# Mutating a nanobody against a PH domain-containing protein

The surface covered by the nanobody combined a helix with the exposed edge of a β-sheet, where hydrophobic side chains lay among acidic ones. It belonged to a PH domain-containing protein from the Bacteroidota/Chlorobiota group. All structures and outcomes described here were computed, and none was checked by experiment.

Target sequence: MADESEQEYQAWQEDIQYLVDVLKESFESTDASYYQDDLNNILYVELEGLDDYSDEEITEIAKPILEELDLDFEDIFLLPKNV

Starting nanobody: QVQLVESGGGLVQPGGSLRLSCAASGRLGLFYIINWVRQPPGKGLEWVSGISLLTAKTTYADSVEGRFTIIRDNDKKMVYLQMTSLKTEDTAVYYCARTEDDGDEFEYEGQGTQVTVSS

Structure prediction before any mutation:
């Protein structure tokens, strides 16, 4: 019974990590990370090199990925990762 | 369908400040821009500012850059327009409107909110 909740949490985390990995590859990023605001159901994805893209390019690349994976977040933000 | 409702307008003196609010009823979506547009008396619609819901990047018309700030409050599903250093030419009905990132059609249904800048 406790194992089911832990497995659901791990599956959820694996889904997020898969999304982040796909985004990293699609933007040819060298470093990607994420963090969540669980209270508001928001995912923040930080991608090194995102500054090299226009907003139109970011949407063109990200939209099919986000629509296909369809994770249940209220909002998802794609942010540049500096440093 | 999402509905956007504007509020916060009023009468202010030149040089004054005002904050407009745009409340969303429903899910805004990830791939949209939320915009402020305005209609001065006897004129057509004029784009003021936009914010990308995916990247949070903001844009401004030259006439308002440095004076207006578009802000999104994720907790409350609100978008604001903080206006400072107001001028008489900022007098208009202000609407918030949703566009797709690659579209130029504004989707708005609200009544707008009147801003009047007069001494």
């Amino acid at each position: 019974m406790a194992d089911e909740s832990e497995q659901e949490y791990q599956a959820w985390q694996e889904d997020i990590q898969y999304l982040v990995d796909v985004l990293k590859e699609s933007f040819e990023s060298t470093d990607a990370s994420y963090y969540q605001d669980d209270l508001n159901n928001i995912l923040y994805v930080e991608l090194e090199g995102l500054d090299d893209y226009s907003d139109e390019e970011i949407t063109e690349i990200a939209k099919p990925i986000l629509e296909e994976l369809d994770l249940d977040f209220e909002d998802i933000f794609l942010l540049p990762k500096n440093v | 369908q999402v509905q956007l409702v504007e509020s916060g307008g009023g009468l202010v003196q030149p040089g004054g400040s005002l904050r407009l609010s745009c409340a969303a009823s429903g899910r805004l979506g990830l791939f949209y821009i939320i915009n402020w547009v305005r209609q001065p008396p006897g004129k057509g619609l004029e784009w003021v500012s936009g914010i990308s819901l995916l990247t949070a990047k903001t844009t401004y018309a030259d006439s308002v850059e440095g004076r207006f700030t578009i802000i999104r409050d994720n907790d409350k599903k609100m978008v604001y327009l903080q206006m400072t250093s107001l001028k008489t030419e900022d007098t208009a009905v202000y609407y918030c409107a949703r566009t797709e990132d690659d579209g130029d059609e504004f989707e708005y249904e609200g009544q707008g909110t009147q801003v009047t800048v007069s001494s």

Residues are numbered sequentially along each chain, without an antibody numbering scheme. At the start, the binder's Phe31, in its first hypervariable loop (CDR1), lay against the target helix. Its CDR2 residue Leu54 met target Leu78 on the sheet, while its Thr55 and Lys57 contacted target Asp55. The binder's CDR3 reached target Thr59 through Asp101, and a framework loop also lay against the sheet.

Each trial introduced mutations into the best design so far, the incumbent, and was compared with it.

## Trial 1: Leu54Asp/Thr55His

The CDR2 pair Leu54Asp/Thr55His was predicted to be harmful, and the starting design remained the incumbent. Binder Leu54 had packed against target Leu78 and hydrogen-bonded to it backbone to backbone, while binder Thr55 had hydrogen-bonded to target Asp55. The variant could not be placed reliably. A carboxylate probably suited this hydrophobic spot poorly, although either mutation could have been responsible.

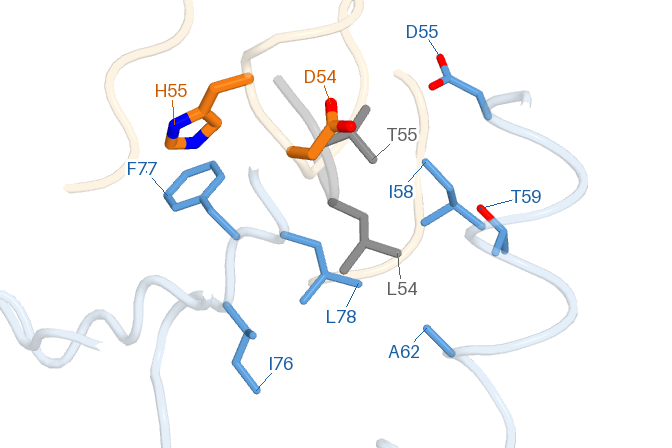
Leu54Asp/Thr55His overlaid on the earlier pose, with old side chains gray, new ones orange and target residues, including Asp55, Ile58 and Leu78, blue. The close-ups each come from a single predicted structure, whose polar contacts are dashed; the text counts only contacts that most of the models share.

## Trial 2: Thr55Tyr/Asp101Leu

With Thr55Tyr/Asp101Leu, computed binding went down. The original side chains had hydrogen-bonded to Asp55 and Thr59, respectively, on the target helix. Leucine cannot make such a bond, and tyrosine holds its hydroxyl much farther out than threonine. No dependable pose emerged to show which change mattered.

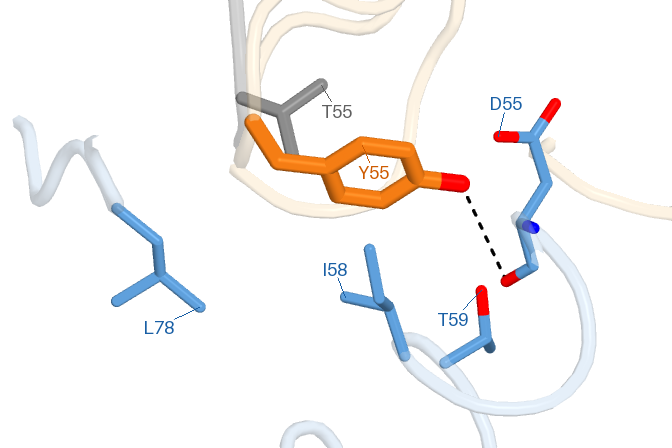
Thr55Tyr beside target Asp55, Ile58, Thr59 and Leu78.

## Trial 3: Phe31Thr/Leu54Trp

Phe31Thr/Leu54Trp left predicted affinity about the same and was not adopted. Binder Thr31 kept none of phenylalanine's helix contacts, and binder Trp54 leaned on target Ile58 instead of Leu78. The nanobody shifted, forming backbone hydrogen bonds from its Leu28 and Gly29 to target Asp75 and resting its Tyr32 on target Asp55. These gains may have offset the losses, which included binder Arg72's salt bridge to target Asp75.

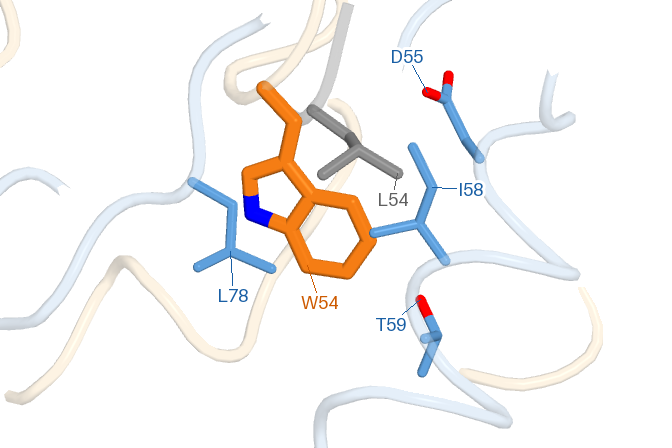
Leu54Trp near target Ile58 and Leu78, with the old binder overlaid on the new pose.

## Trial 4: Leu53His

Leu53His was predicted to be harmless, but it did not displace the incumbent. Leucine had only grazed the target strand, whereas histidine hydrogen-bonded to its Asp75 and packed against its Phe77. Elsewhere, binder Ser52 gained a hydrogen bond, binder Arg27 lost one, and binder Phe31 left target Thr59, suggesting a roughly even exchange.

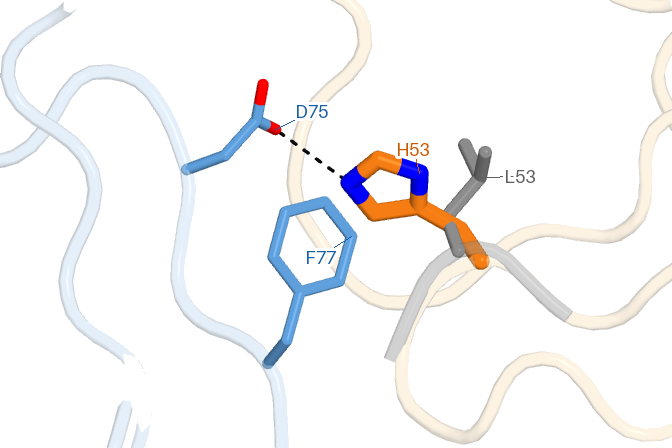
Leu53His beside target Asp75 and Phe77.

## Trial 5: Phe31Ser

The single mutation Phe31Ser was disfavored by the calculation. The phenyl ring had stretched across Thr59, Lys63, Leu66 and Glu67 of the target helix, and with serine the binder's placement became uncertain. Even charged residues offer aliphatic stems for a ring to lie on, and serine was presumably too small to cover them.

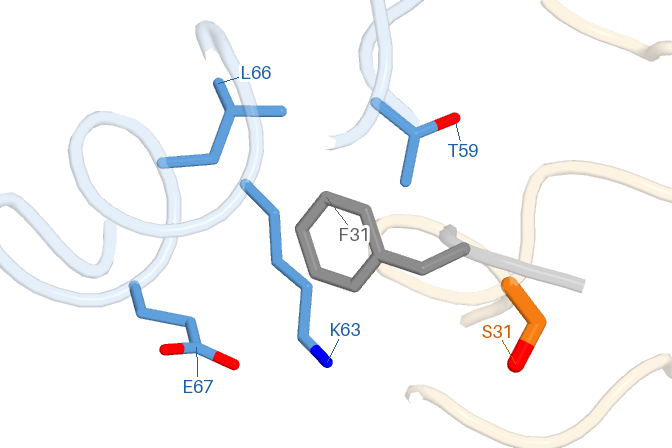
Phe31Ser facing target Thr59, Lys63, Leu66 and Glu67.

## Trial 6: Ala56Leu

Ala56Leu raised predicted affinity sharply, and the variant became the incumbent. Alanine at this CDR2 position had made no lasting contact, but leucine reached Phe77 on the target strand. Covering that aromatic ring with a hydrophobic side chain probably explained the gain, even though binder Arg72 left the same ring and binder Lys77 lost its salt bridge to target Glu74.

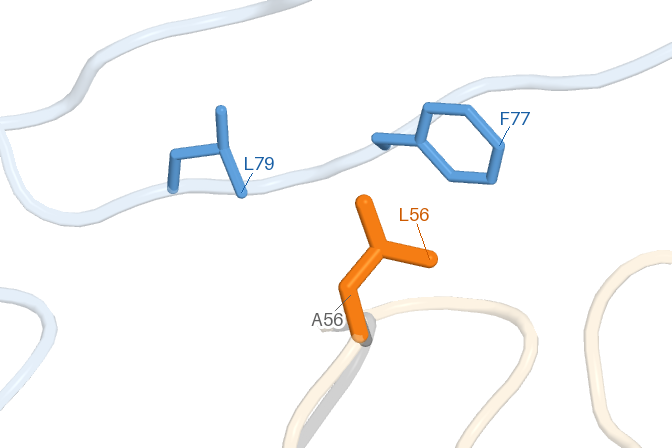
Ala56Leu beside target Phe77 and Leu79.

## Trial 7: Leu54Trp

When Leu54Trp was made alone in the new incumbent, computed binding fell steeply. Leucine's backbone pairing and packing with target Leu78 gave way to a complex with no well-defined arrangement. The indole may have been too bulky for the existing pose, consistent with its having been tolerated in trial 3, where the nanobody shifted.

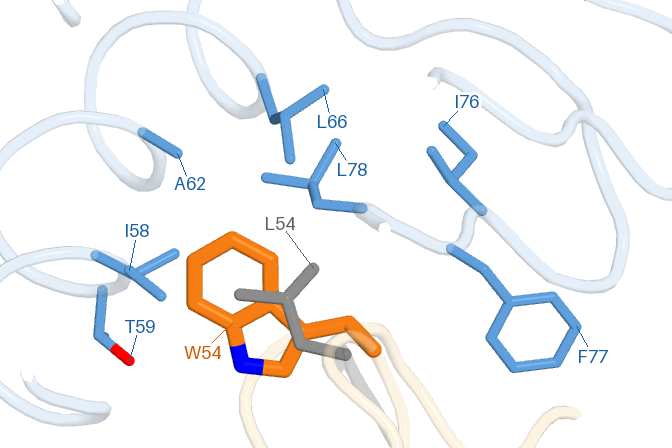
Leu54Trp among target Ile58, Ala62, Leu66, Ile76 and Leu78.

## Trial 8: Lys57Arg/Asp101Val

Lys57Arg/Asp101Val was predicted to be helpful, and both mutations joined Leu56 in the incumbent. Arginine kept lysine's salt bridge and packing with target Asp55 and added hydrogen bonds to the backbone of target Leu50 and Tyr53. Its broad guanidinium group can serve several acceptors at once. Valine gave up the hydrogen bond to target Thr59 but packed against target Asp55, Glu56 and Thr59, removing a negative charge beside acidic residues. Either change could have supplied the benefit.

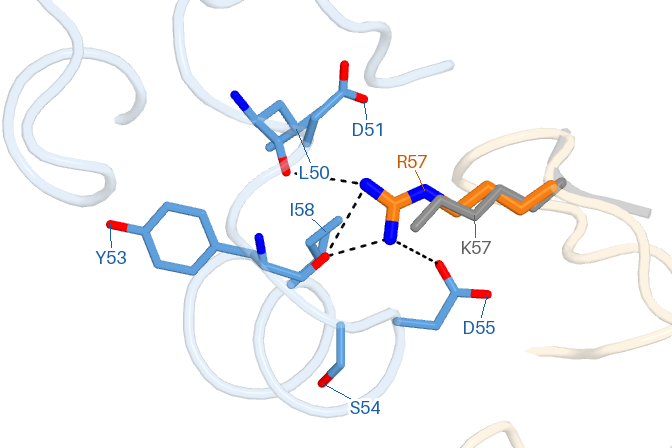
Lys57Arg near target Leu50, Tyr53 and Asp55.

## Trial 9: Phe31Tyr/Thr55Glu

Phe31Tyr/Thr55Glu was strongly disfavored by the calculation. Both original residues had contacted the target helix, and the variant found no trustworthy pose. Glutamate would bring a like charge toward target Asp55, threonine's former partner, while the tyrosine hydroxyl might crowd the helix. The trial did not distinguish these explanations.

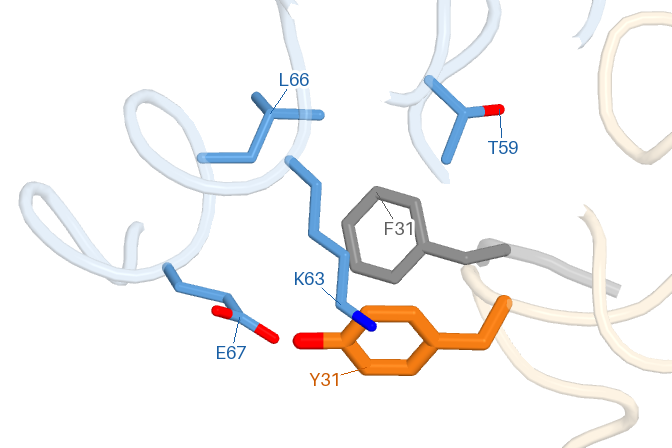
Phe31Tyr overlaid on the earlier pose, with target Thr59, Lys63, Leu66 and Glu67.

## Trial 10: Leu54Met/Arg57Gln

After Leu54Met/Arg57Gln, predicted affinity fell. Methionine preserved the backbone bond and packing with target Leu78. Glutamine still touched target Asp55 but lacked arginine's salt bridge and its bonds to the target backbone. That loss seemed the likelier cause, and new contacts elsewhere, such as binder Leu56 against target Leu79, did not make up the difference.

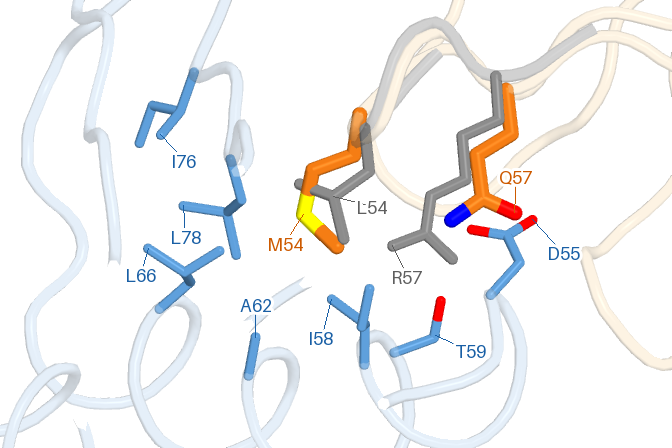
Leu54Met/Arg57Gln with target Asp55, Ile58 and Leu78.

## Trial 11: Ser52Asn/Leu53Trp

Ser52Asn/Leu53Trp was predicted to be very harmful. The old CDR2 side chains had scarcely reached the target, whereas asparagine hydrogen-bonded to its Asp55 and tryptophan to its Asp75. Target Glu74 exchanged a salt bridge with binder Arg27 for one with binder Lys77. These contacts did not explain so large a decline.

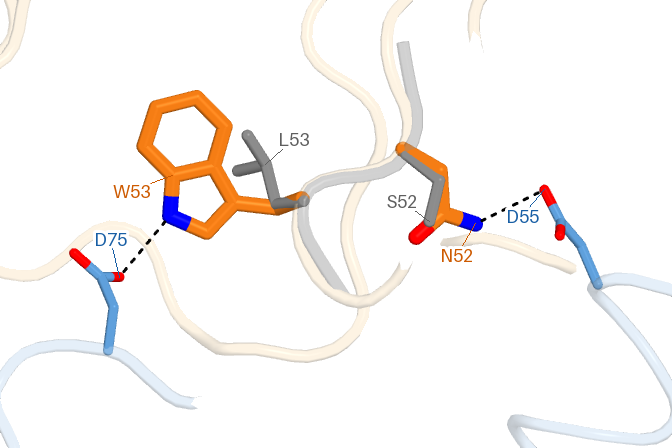
Ser52Asn/Leu53Trp beside target Asp55 and Asp75.

## Trial 12: Arg27Lys/Val101Ile

With Arg27Lys/Val101Ile, computed binding was essentially unchanged, so the incumbent stayed. Lysine still lay against target Glu74, though without the salt bridge, and isoleucine touched target Asp55 and Glu56 but no longer Thr59. Both substitutions conserved the character of the side chain, which may have made them tolerable.

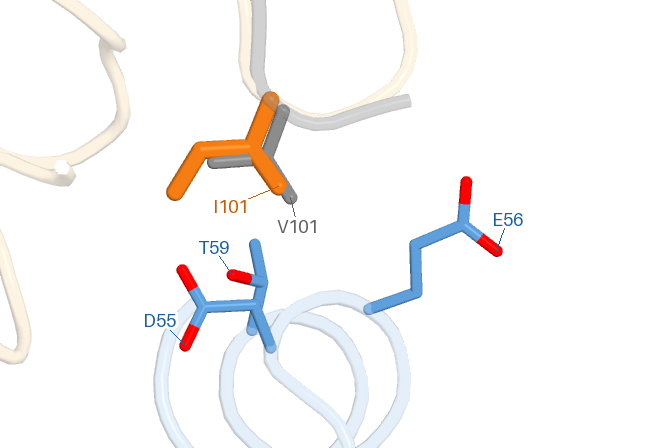
Val101Ile facing target Asp55, Glu56 and Thr59.

## Trial 13: Leu54Val/Arg57Ser

Leu54Val/Arg57Ser lowered predicted affinity. Valine maintained leucine's interactions with target Leu78, but serine only brushed target Asp55 and made no bonds to target Leu50 or Tyr53. As in trial 10, the contacts pointed toward the loss of arginine's reach and charge, without isolating it.

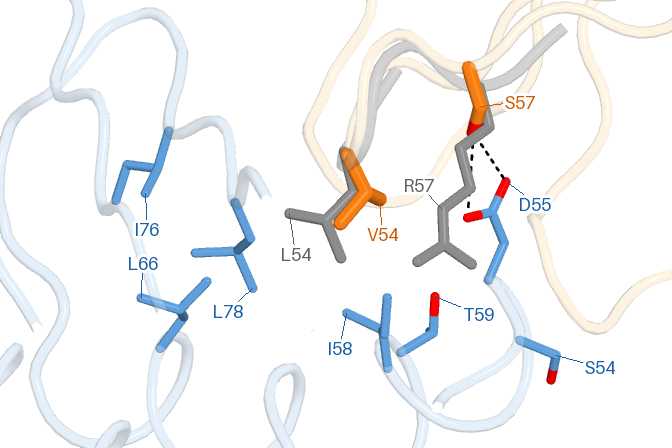
Leu54Val/Arg57Ser with target Asp55, Ile76 and Leu78.

## Trial 14: Leu56Pro

Leu56Pro sent computed binding far down. Proline rested on target Leu79 instead of Phe77, and the salt bridges of binder Arg27 and Lys77 were lost or rearranged. Giving up the leucine contact gained in trial 6 was a plausible cause, and proline's constrained backbone may also have strained CDR2.

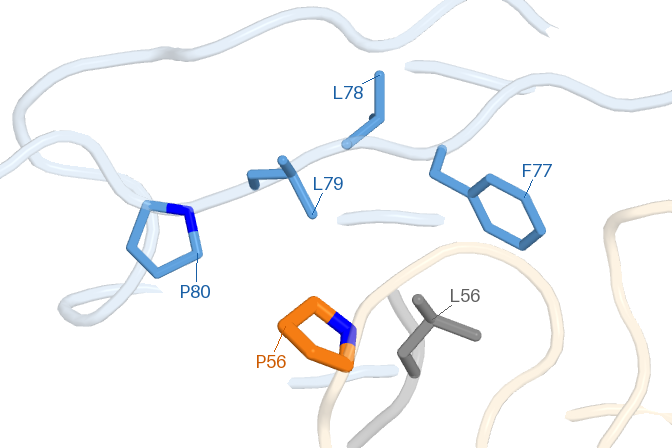
Leu56Pro beside target Phe77, Leu78, Leu79 and Pro80.

## Trial 15: Leu54Phe/Arg57Lys

The pair Leu54Phe/Arg57Lys was disfavored by the calculation. Phenylalanine kept the backbone bond and packed widely, against target Ile58, Ala62, Leu66, Ile76 and Leu78. Lysine retained the salt bridge to target Asp55 and the bond to target Tyr53, but lost the bond to target Leu50 and the packing on Asp55. Either lysine was an incomplete substitute, or the larger ring fitted less comfortably than its contacts suggested, or both.

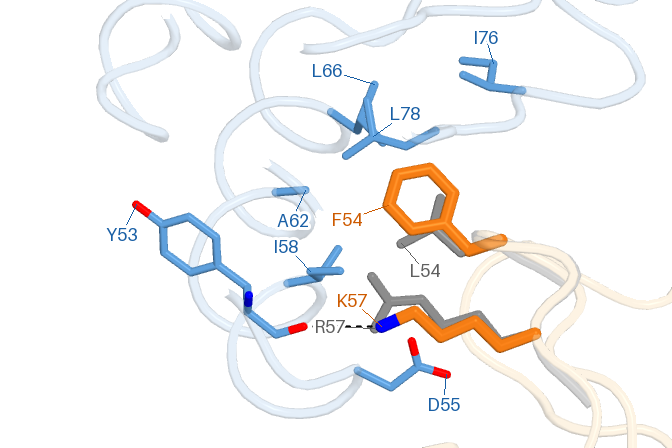
Leu54Phe/Arg57Lys with target Tyr53, Asp55, Ile58, Leu66 and Leu78.

## Trial 16: Phe31Leu/Leu53Ile

Phe31Leu/Leu53Ile produced a large fall in predicted affinity. Of the target helix residues under the phenyl ring, binder Leu31 reached only Lys63. Binder Ile53 remained as marginal as the leucine it replaced. The shrunken helix contact was the more evident suspect, suggesting that hydrophobicity alone could not replace the ring's size and shape.

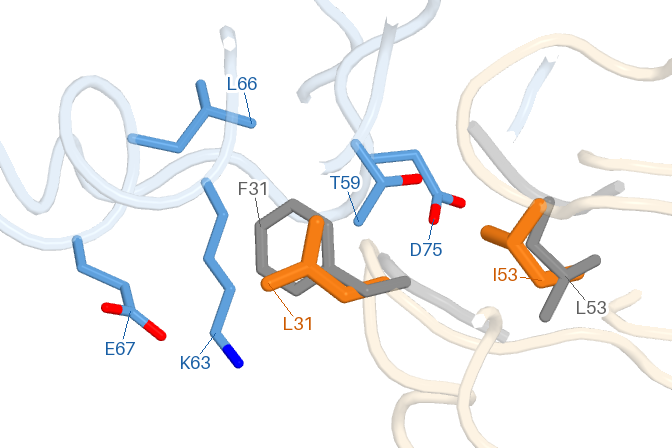
Phe31Leu/Leu53Ile with target Thr59, Lys63, Leu66, Glu67 and Asp75.

## Trial 17: Leu30Tyr/Ser52Thr

With Leu30Tyr/Ser52Thr, computed binding went up, and both mutations entered the incumbent. Tyrosine in CDR1 kept leucine's packing on target Asp75 and Ile76 and added a hydrogen bond to the backbone of target Phe73. Threonine packed against and hydrogen-bonded to target Asp55, which serine had hardly reached. Binder Arg27 also gained a salt bridge to target Asp72. Adding polar bonds while preserving packing probably helped, but the credit could not be divided.

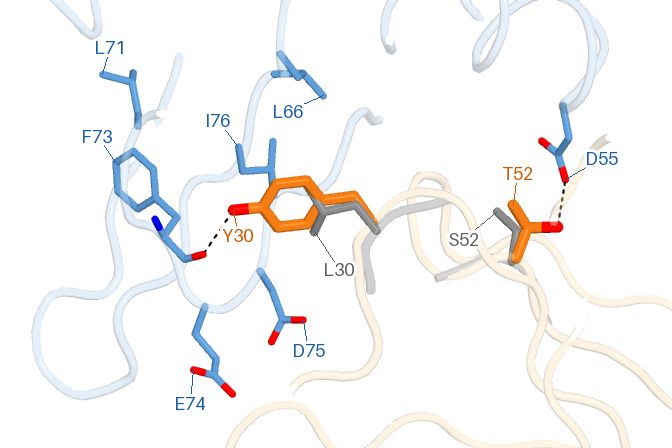
Leu30Tyr/Ser52Thr with target Asp55, Phe73, Asp75 and Ile76.

## Trial 18: Thr52Asn/Arg57Ser

Thr52Asn/Arg57Ser was predicted to be harmful. Asparagine lost threonine's hold on target Asp55. Serine hydrogen-bonded to that aspartate but supplied neither the salt bridge nor the bonds to the target backbone. Together, the mutations appeared to thin the polar network at this end of the helix.

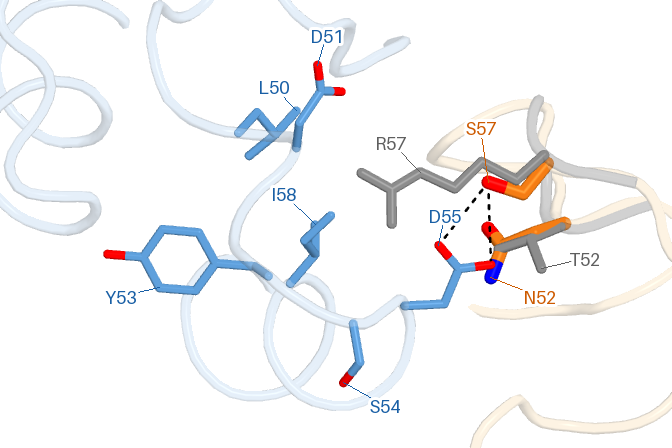
Thr52Asn/Arg57Ser near target Leu50, Tyr53 and Asp55.

## Trial 19: Arg27Thr/Leu56Ile

Following Arg27Thr/Leu56Ile, predicted affinity fell, and the incumbent was retained. Binder Arg27 had formed salt bridges with Asp72 and Glu74 in a target loop, whereas threonine made no persistent contact. Isoleucine still covered target Phe77 and also reached target Leu79. Losing a positive charge beside the acidic loop was a reasonable explanation, although isoleucine's different branching could have contributed.

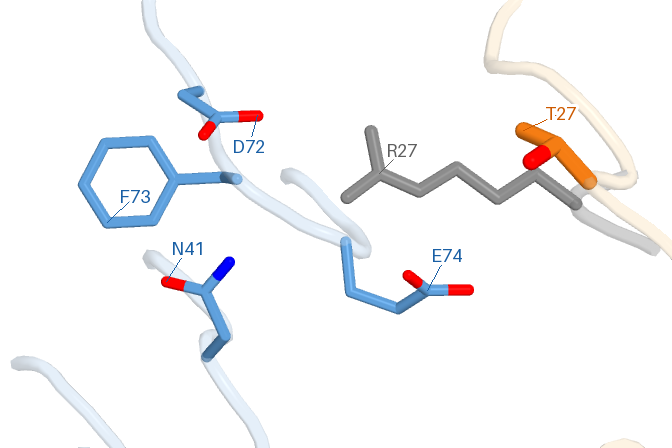
Arg27Thr near target Asp72, Phe73 and Glu74.

## The design carrying Leu30Tyr/Ser52Thr/Ala56Leu/Lys57Arg/Asp101Val

The best design overall combined the mutations of trials 6, 8 and 17. The calculation favored it over the start by a wide margin and modelled its interface with confidence.

Final nanobody: QVQLVESGGGLVQPGGSLRLSCAASGRLGYFYIINWVRQPPGKGLEWVSGITLLTLRTTYADSVEGRFTIIRDNDKKMVYLQMTSLKTEDTAVYYCARTEVDGDEFEYEGQGTQVTVSS

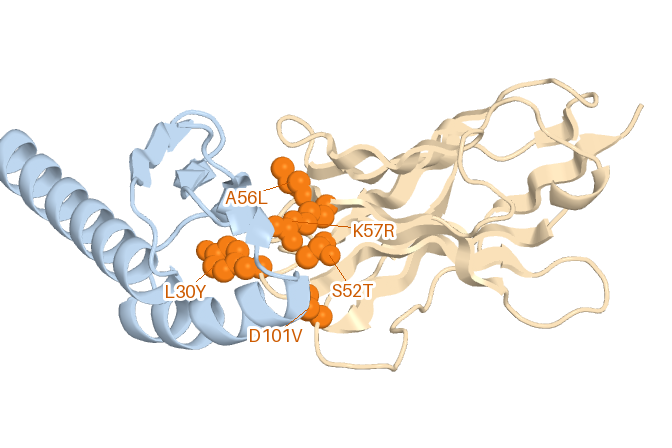
The whole final complex, with the target pale blue, the binder pale orange and side chains that differ from the start as orange spheres.

## What this target wants from a binder

The predictions favored hydrophobic side chains of suitable shape at the center of the interface. These were binder Phe31 across the helix, binder Leu54 paired with target Leu78, and binder Leu56 on target Phe77, the only gain traced to a single mutation. Methionine, valine and phenylalanine at binder position 54 preserved the backbone pairing, but were tried only in disfavored variants that also lacked Arg57.

Around that center, the calculation favored hydrogen-bond donors and positive charge. Binder Thr52, Thr55 and Arg57 surrounded target Asp55, with the arginine also reaching the neighboring backbone. Binder Arg27 and Tyr30 engaged the target loop from Asp72 to Glu74. At binder position 101, valine or isoleucine sat acceptably against the helix. These preferences rested on paired mutations and were correspondingly less certain.

In this pose, the predictions argued against a smaller side chain at binder position 31, tryptophan at 54 and proline at 56. More tentatively, they disfavored acidic residues at binder positions 54 and 55 and the replacement of Arg57. Extra contacts alone did not ensure higher predicted affinity.